Mutational analysis of an antibody Fv designed against a putative pre-16S rRNA nuclease

The target is a putative pre-16S rRNA nuclease from Synergistales, or possibly one domain of it.

Target sequence: MGNILALDIGSVRIGVAISDPLGIFAQGVGFLDAKGNWLEELARIINEHDVSTIVVGLPVRTTGKQDREANKIVALVEKLKKIFPDITFILWDERYTTAMAQKFLRESNMSGEKRRSKVDMVAASLLLQSYLDFKNLSDNPKNC

Starting Fv: VH: DVQLQESGPSLVKPSQTLSLTCSVTGDGFFVFNASWIRKFPGNRLEYMGYVTIFGVTHYNPSLKSRISITRDTSKNQYYLDLNSVTTEDTATYYCANGGGEYWGQGTLVTVSA VL: DIVLTQSPATLSVTPGNSVSLSCRASQSVGSYLHWYQQKSHESPRLLIKYASKSMSGIPSRFSGSGSGTDFTLSINSVETEDFGMYFCQQLGSYNYTFGGGTKLEIK

Computed backbone of the complex, before any changes:
């Protein structure tokens, strides 16, 4: 059983989170530079943590612009499947995760720039935790 | 840095409910998940259970009929309720994040008639 | 439940000497084992996660090794601040469990 990793893909930064081995707890790892060589760094993280599943945030589809952003994510995931053929990719709803991240970080008294960089990592963690909770309820309903 | 702090009564009578609060404060990273752990006299540690930021719980089977772990995201607090306590529930109670990287200072709870 | 057996129960050492603390699991936990230090009247402090990954700020004299069922915490050149209790915790299976602890004390 490999670990589960989450990506919150943005135009500037990609938030990264990883699960514990049992798939119970999400923990933020950091972010990748979306305009840099982030695929090479992602490959390193996959190997280092024995990742078998990657959860990718899918933007809300309420406008035509949001449809185009969601289509970009879907197309990117199709490319990632070719690069990492042994990884299971899951598209997961990120509707509430960024808003929750902003709310939690407003209480931290961070500067705007520090808060923005943390928002991506926190959003990736919330995305992953929501997937883990759903999966665990579906797989083990009597344990809740 | 993230700080966790337990609060609640230090003395509880048998058959009552032990109720504790874990408050999360600090600059920087959130605690997304919380665990409750207790240490008995004689240095035995027992994992009691966890709650995720979305309210999903898992409890130690030996406690499942008596334990409730909850959270309030607006207060950044986590709660432990342990029903029908006995003197065997006397312990120091800790809250921690799910990875065990941050622990509260612990609070001693004595169950005595 | 996975039982973690720590040995010895008490380890007496003269500062400057090196020691090894053992944790044996009743079933394989892979590499999913943490080591904690707990001094009197303090909360546990995570030293090593996932058998061998040292936490930030932990002195380099602490190291962890092992996988499966047999794990070791090594302390090279023990210092006076190192005396206290050491616990292992497995995270490879539900009902996370702790070992009974090893007391490291001055000889």

The site combines a loop and strand around target D20 to G28 with a mostly helical surface running from M100 to N143. Initially, heavy-chain CDR-H1 and CDR-H2 cover the helices and reach target I24 and F25, while light-chain tyrosines meet the loop. Numbering is sequential along each chain and follows no antibody scheme. All structures and mutational effects described here are computed, not measured. Each variant is made from, and compared with, the best design so far, called the working design.

(1) Heavy-chain V56R replaces a valine lying against target D133 and L137, and heavy-chain T57S a threonine that grazes N143 and C144. Predicted binding is about the same, and neither is kept. The arginine contacts D133 and N136 without forming a salt bridge, while the serine has no lasting contact.

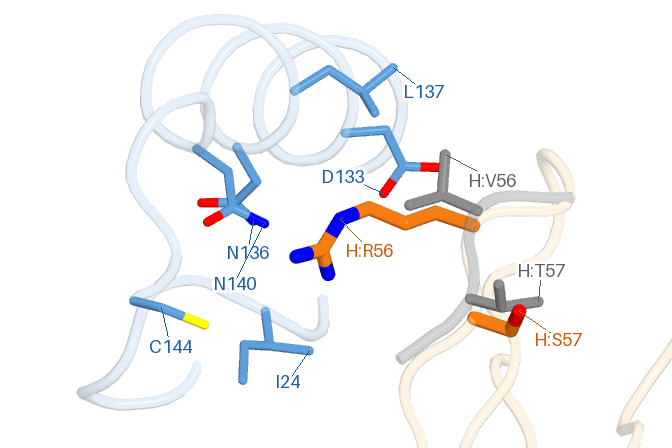
Heavy-chain V56R and T57S near target D133, N136 and L137, with old side chains in gray, new ones in orange and target residues in blue. Each close-up shows one of several predicted models, with close polar atoms joined by dashes; some don't hold up in repeat predictions, and the text doesn't count them.

(2) Heavy-chain G28P alters a CDR-H1 glycine that only brushes target M110. The variant is predicted to bind more tightly and becomes the working design. The proline rests on target F104 and S108, and heavy-chain D27 gains a salt bridge to target K118. Proline may help by adding nonpolar surface and restricting a flexible loop.

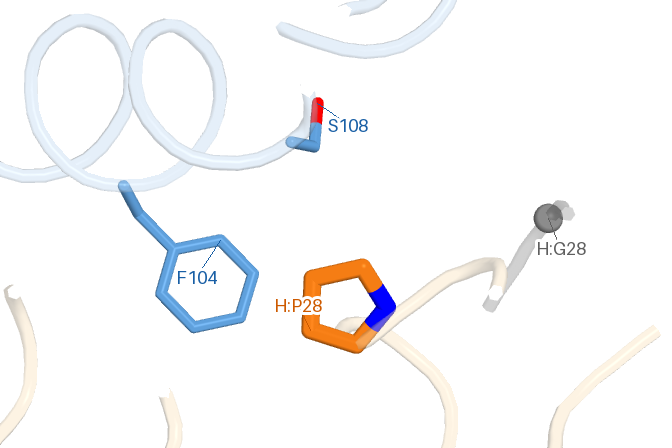
Heavy-chain G28P with target F104 and S108, the old binder being laid onto the new pose.

(3) Heavy-chain I53V shortens a side chain touching target F104, L126 and Q129, and heavy-chain G99N replaces a glycine with no regular contact. The modelled interface improves, and both are carried forward. The valine retains L126 and Q129, the asparagine grazes F25 and Q27, and heavy-chain F29 gains target S125. The smaller side chain may let neighbouring loops settle, but the two contributions cannot be separated.

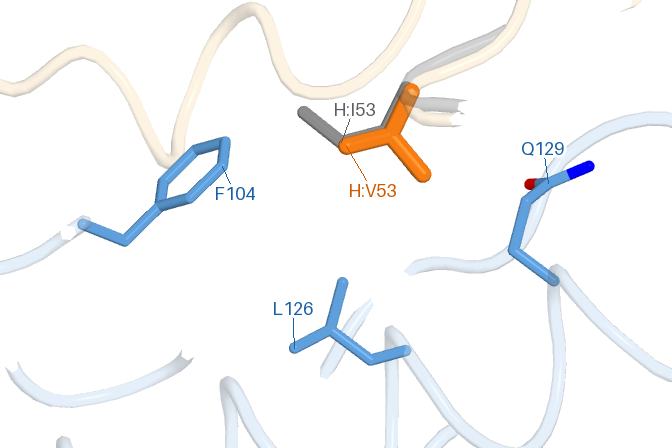
Heavy-chain I53V with target F104, L126 and Q129.

(4) Heavy-chain F32L removes a ring set against target F104, S125 and L126, while light-chain Y94R replaces a tyrosine on target I24. The predicted effect is positive, and both join the working design. The leucine keeps only F104 and the arginine still meets I24. Heavy-chain F29 loses target S125, and light-chain Y96 largely withdraws from target L22. These reduced contacts do not explain the gain, which could come from either mutation.

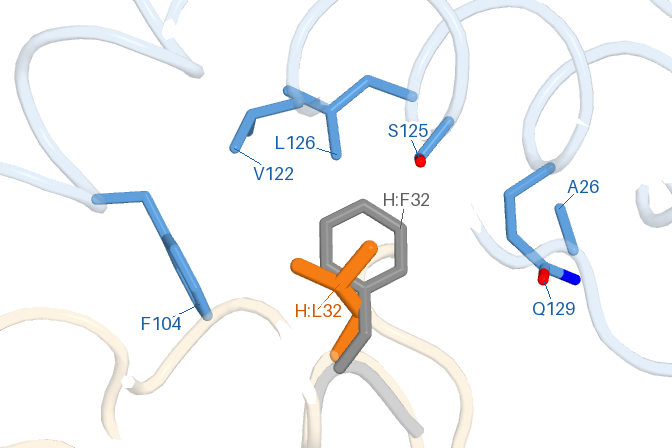
Heavy-chain F32L with target F104, S125 and L126.

(5) Heavy-chain F29R puts a charge in place of a ring contacting target G28, M121 and V122. The predicted effect is neutral, so the phenylalanine stays. The arginine retains only M121, but heavy-chain P28 picks up target L105 and V122, and heavy-chain L32 reaches target S125. These neighbours may compensate for the missing ring.

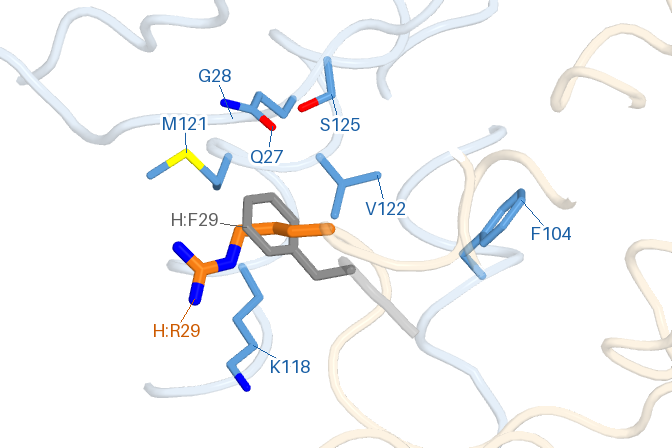
Heavy-chain F29R with target G28, M121 and V122.

(6) Heavy-chain Y50W enlarges the ring lying on target I24 and F25, and heavy-chain T57I changes a residue at the edge of target N143. The modelled interface deteriorates, and the pair is discarded. Both new residues keep the same partners, and light-chain R94 gains a hydrogen bond to target N136. The bulkier tryptophan may fit less well, but the contacts show no clear cause and the isoleucine could be responsible.

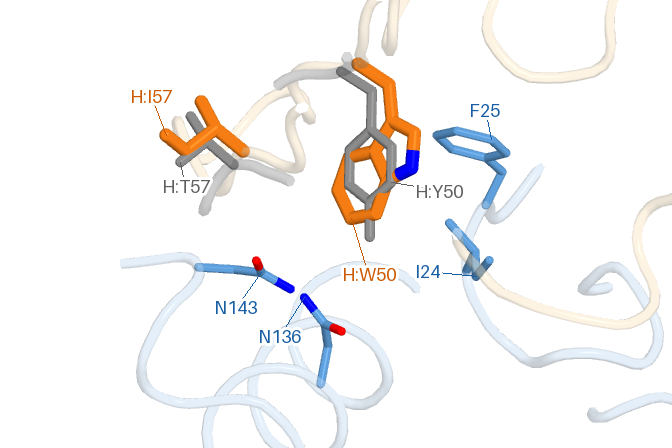
Heavy-chain Y50W and T57I with target I24, F25 and N143.

(7) Heavy-chain F30M replaces a phenylalanine that now only skims target Q27 and K118. Predicted binding is essentially unchanged, and the mutation is not adopted. Methionine makes the same marginal contacts, suggesting that the ring matters little in this pose.

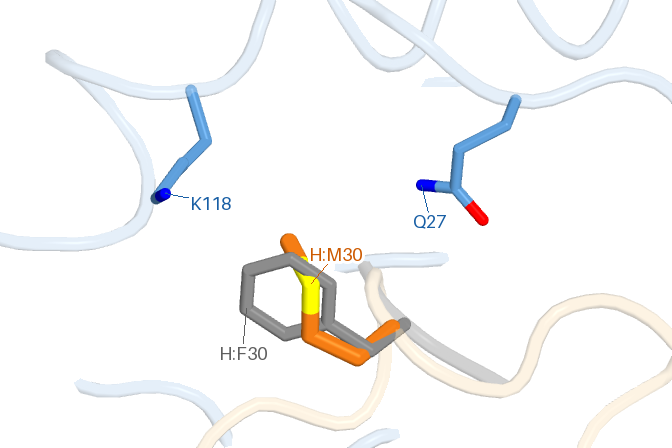
Heavy-chain F30M with target Q27 and K118.

(8) Heavy-chain P28V replaces the proline on target F104 and S108, and light-chain Y96A truncates a tyrosine loosely touching target L22, I24 and F25. The modelled interface holds level, and the working design stands. The valine keeps F104, the alanine has no persistent contact, and light-chain R94 hydrogen-bonds to target N136. Another small nonpolar residue can apparently stand in for proline.

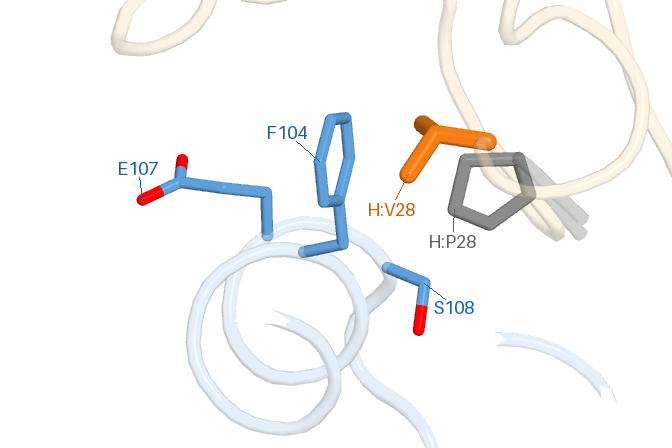
Heavy-chain P28V with target F104 and S108.

(9) Heavy-chain L32I moves the branch point of the side chain on target F104, and light-chain R94H replaces the arginine on target I24. This variant is predicted to bind more weakly and is dropped. Both contacts survive, while the isoleucine adds target S125 and heavy-chain P28 adds target L105. The contacts therefore leave the loss unexplained, and either mutation may cause it.

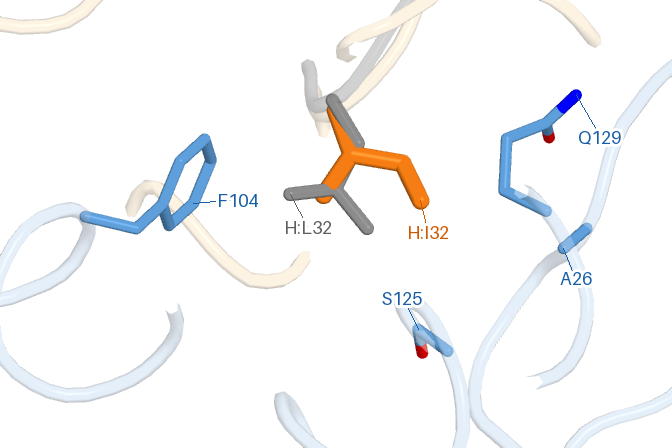
Heavy-chain L32I with target F104 and S125.

(10) Light-chain Y32H changes a tyrosine resting on target P21. The predicted effect is negligible, and tyrosine is retained. Histidine also lies on P21, so a smaller, more polar ring seems adequate here.

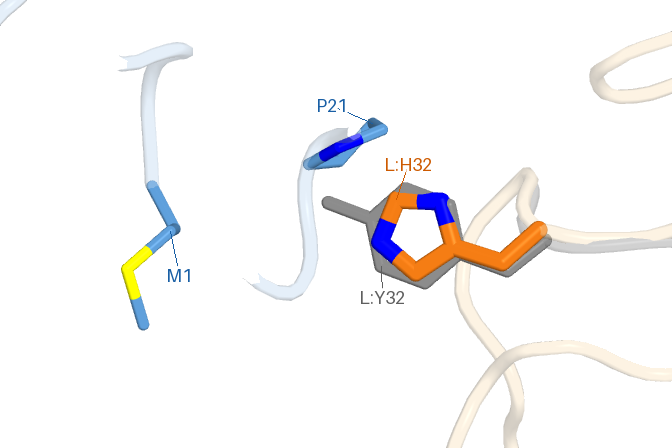
Light-chain Y32H with target M1 and P21.

(11) Light-chain Y32G and Y50T remove both rings that contact target P21. Predicted binding stays about level, and neither is taken forward. The glycine loses contact, the threonine still touches P21, and light-chain Y96 settles on target L22 and F25. Either the rings contribute little or this adjustment offsets their removal.

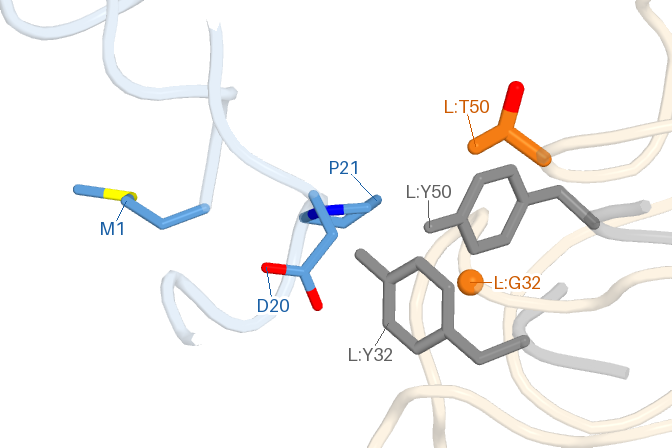
Light-chain Y32G and Y50T with target M1, D20 and P21.

(12) Heavy-chain L32N exchanges the leucine on target F104 for a polar residue of similar size. The predicted effect is negative, so leucine remains. The asparagine leaves F104 and hydrogen-bonds to target S125, while heavy-chain N99 bonds to target Q27. As a single mutation, it suggests that nonpolar contact here is worth more than the new hydrogen bonds, which must compete with water.

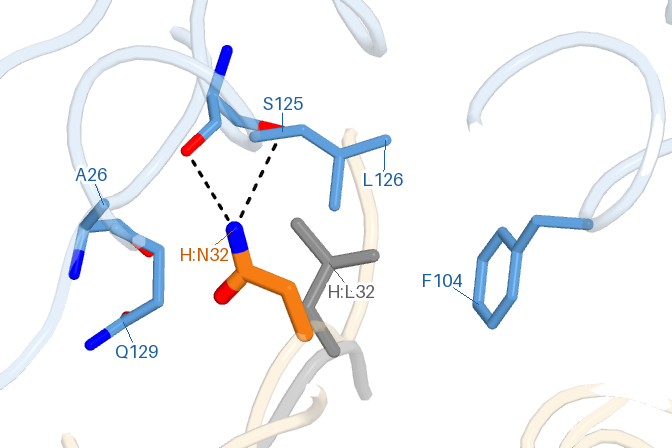
Heavy-chain L32N with target F104 and S125.

(13) Heavy-chain P28G reverts the proline on target F104 and S108, and light-chain L91S replaces a leucine that grazes target L22. The modelled interface deteriorates, and both are set aside. The serine still grazes L22, but the glycine loses contact, and the salt bridge from heavy-chain D27 to target K118 disappears. Heavy-chain F29 shifts from target G28 to L105, and heavy-chain L32 gains target S125 and L126. A looser CDR-H1 may contribute, although the light-chain mutation could also be responsible.

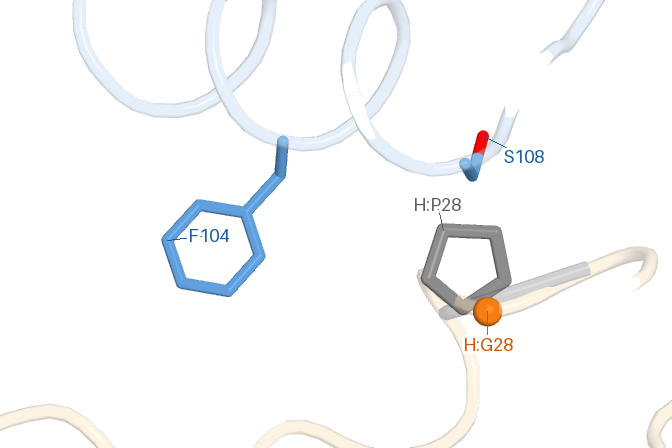
Heavy-chain P28G with target F104 and S108.

(14) Heavy-chain G98A adds a methyl group to a CDR-H3 residue in faint contact with target F25. No real change in binding is predicted, and glycine is kept. The alanine sits against F25, but light-chain R94 loses target I24, so the two changes may cancel.

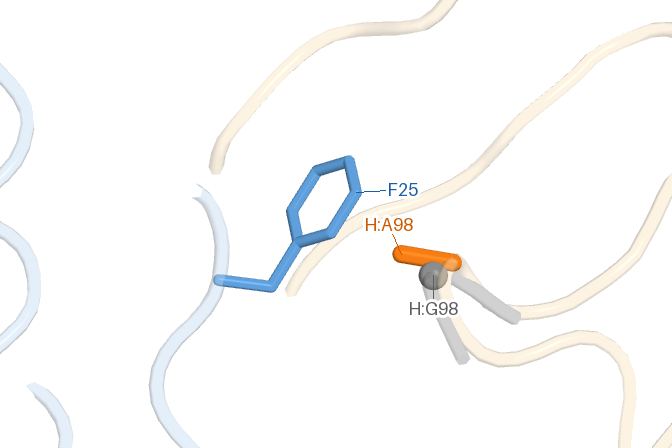
Heavy-chain G98A with target F25.

(15) Heavy-chain D27L removes the aspartate that touches target M110 and pairs with K118, while heavy-chain T57N alters a residue brushing target N143. The predicted effect is neutral, leaving the working design in place. The leucine only skims M110, and the asparagine remains peripheral. Heavy-chain F29 trades target G28 for L105 and M110, and heavy-chain F30 gains target M121. The salt bridge appears dispensable, perhaps because nonpolar contacts replace it.

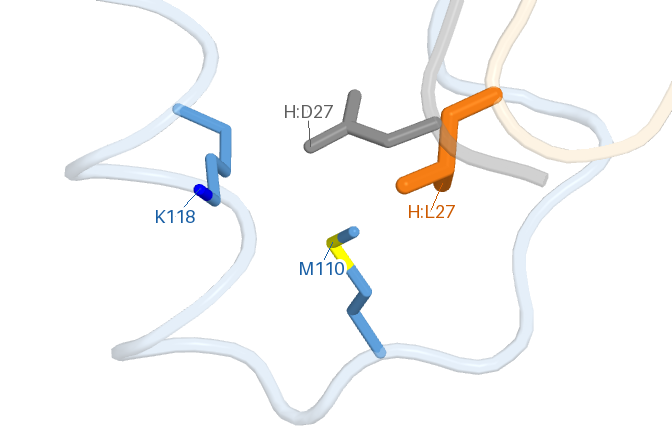
Heavy-chain D27L with target M110 and K118.

(16) Heavy-chain P28G again removes the proline from target F104 and S108, now alongside light-chain S93T at a serine that grazes target L22. The modelled interface is about as good as before, and neither is adopted. The threonine remains marginal, while the glycine's contacts and the K118 salt bridge are again lost. Heavy-chain F29 moves from target G28 to M110, heavy-chain L32 reaches target S125, and heavy-chain N99 hydrogen-bonds to target Q27. Proline's advantage thus seems to depend on context, and the loss in variant 13 cannot be assigned to the reversion alone.

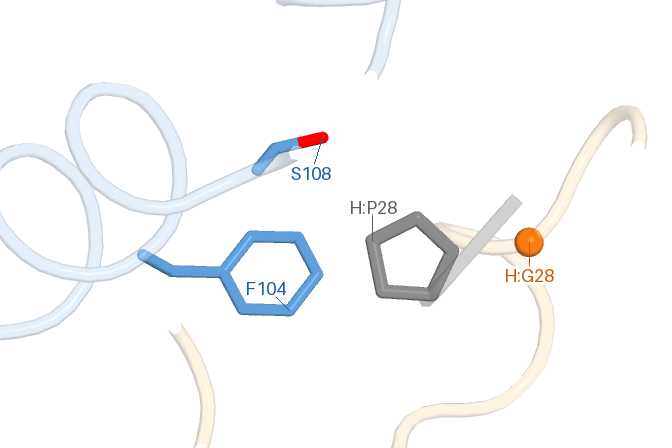
Heavy-chain P28G with target F104 and S108.

(17) Heavy-chain F54Y adds a hydroxyl to the ring among target M100, L126, Q129 and S130, and light-chain Y32W enlarges the ring on target P21. Predicted binding is comparable, and neither is retained. Both rings keep their partners, and the tyrosine hydrogen-bonds to the backbone of L126. Heavy-chain N76 also bonds to the backbone of target S108, and heavy-chain P28 reaches target M110. The new bonds may merely repay the cost of shedding water.

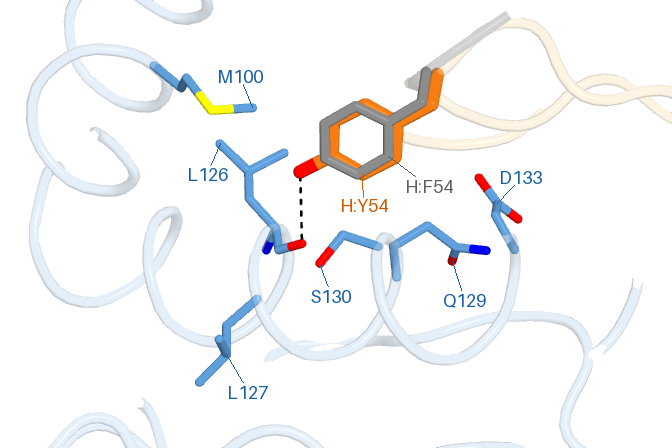
Heavy-chain F54Y with target M100, L126, Q129 and S130.

The best design overall is variant 4, carrying heavy-chain G28P, F32L, I53V and G99N and light-chain Y94R. It is predicted to bind far more tightly than the starting Fv, although its modelled interface is only moderately confident.

Final Fv: VH: DVQLQESGPSLVKPSQTLSLTCSVTGDPFFVLNASWIRKFPGNRLEYMGYVTVFGVTHYNPSLKSRISITRDTSKNQYYLDLNSVTTEDTATYYCANGNGEYWGQGTLVTVSA VL: DIVLTQSPATLSVTPGNSVSLSCRASQSVGSYLHWYQQKSHESPRLLIKYASKSMSGIPSRFSGSGSGTDFTLSINSVETEDFGMYFCQQLGSRNYTFGGGTKLEIK

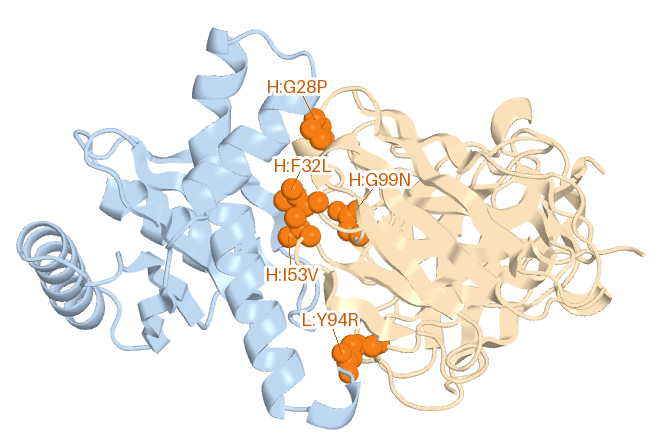
The final complex, with the target in pale blue, the binder in pale orange and side chains that differ from the start as orange spheres.

For this target, the predictions favor nonpolar heavy-chain contacts along the helices. Target F104 suits proline or valine at heavy-chain 28 and leucine at heavy-chain 32. Heavy-chain V53 and a phenylalanine or tyrosine at heavy-chain 54 cover target L126 and Q129. Heavy-chain N33 and T52 supply hydrogen bonds to target Q129 and D133, respectively, though neither is tested by mutation. Target I24 and F25 are covered by heavy-chain Y50, with light-chain R94 also on I24.

The light-chain rings on target P21, heavy-chain positions 29, 30 and 56, and the salt bridge to target K118 appear more forgiving. The clearest thing to avoid is polar asparagine at heavy-chain 32. The predictions also disfavor heavy-chain Y50W with T57I, heavy-chain L32I with light-chain R94H, and heavy-chain P28G with light-chain L91S, though only as pairs. Extra hydrogen bonds do not by themselves bring tighter predicted binding.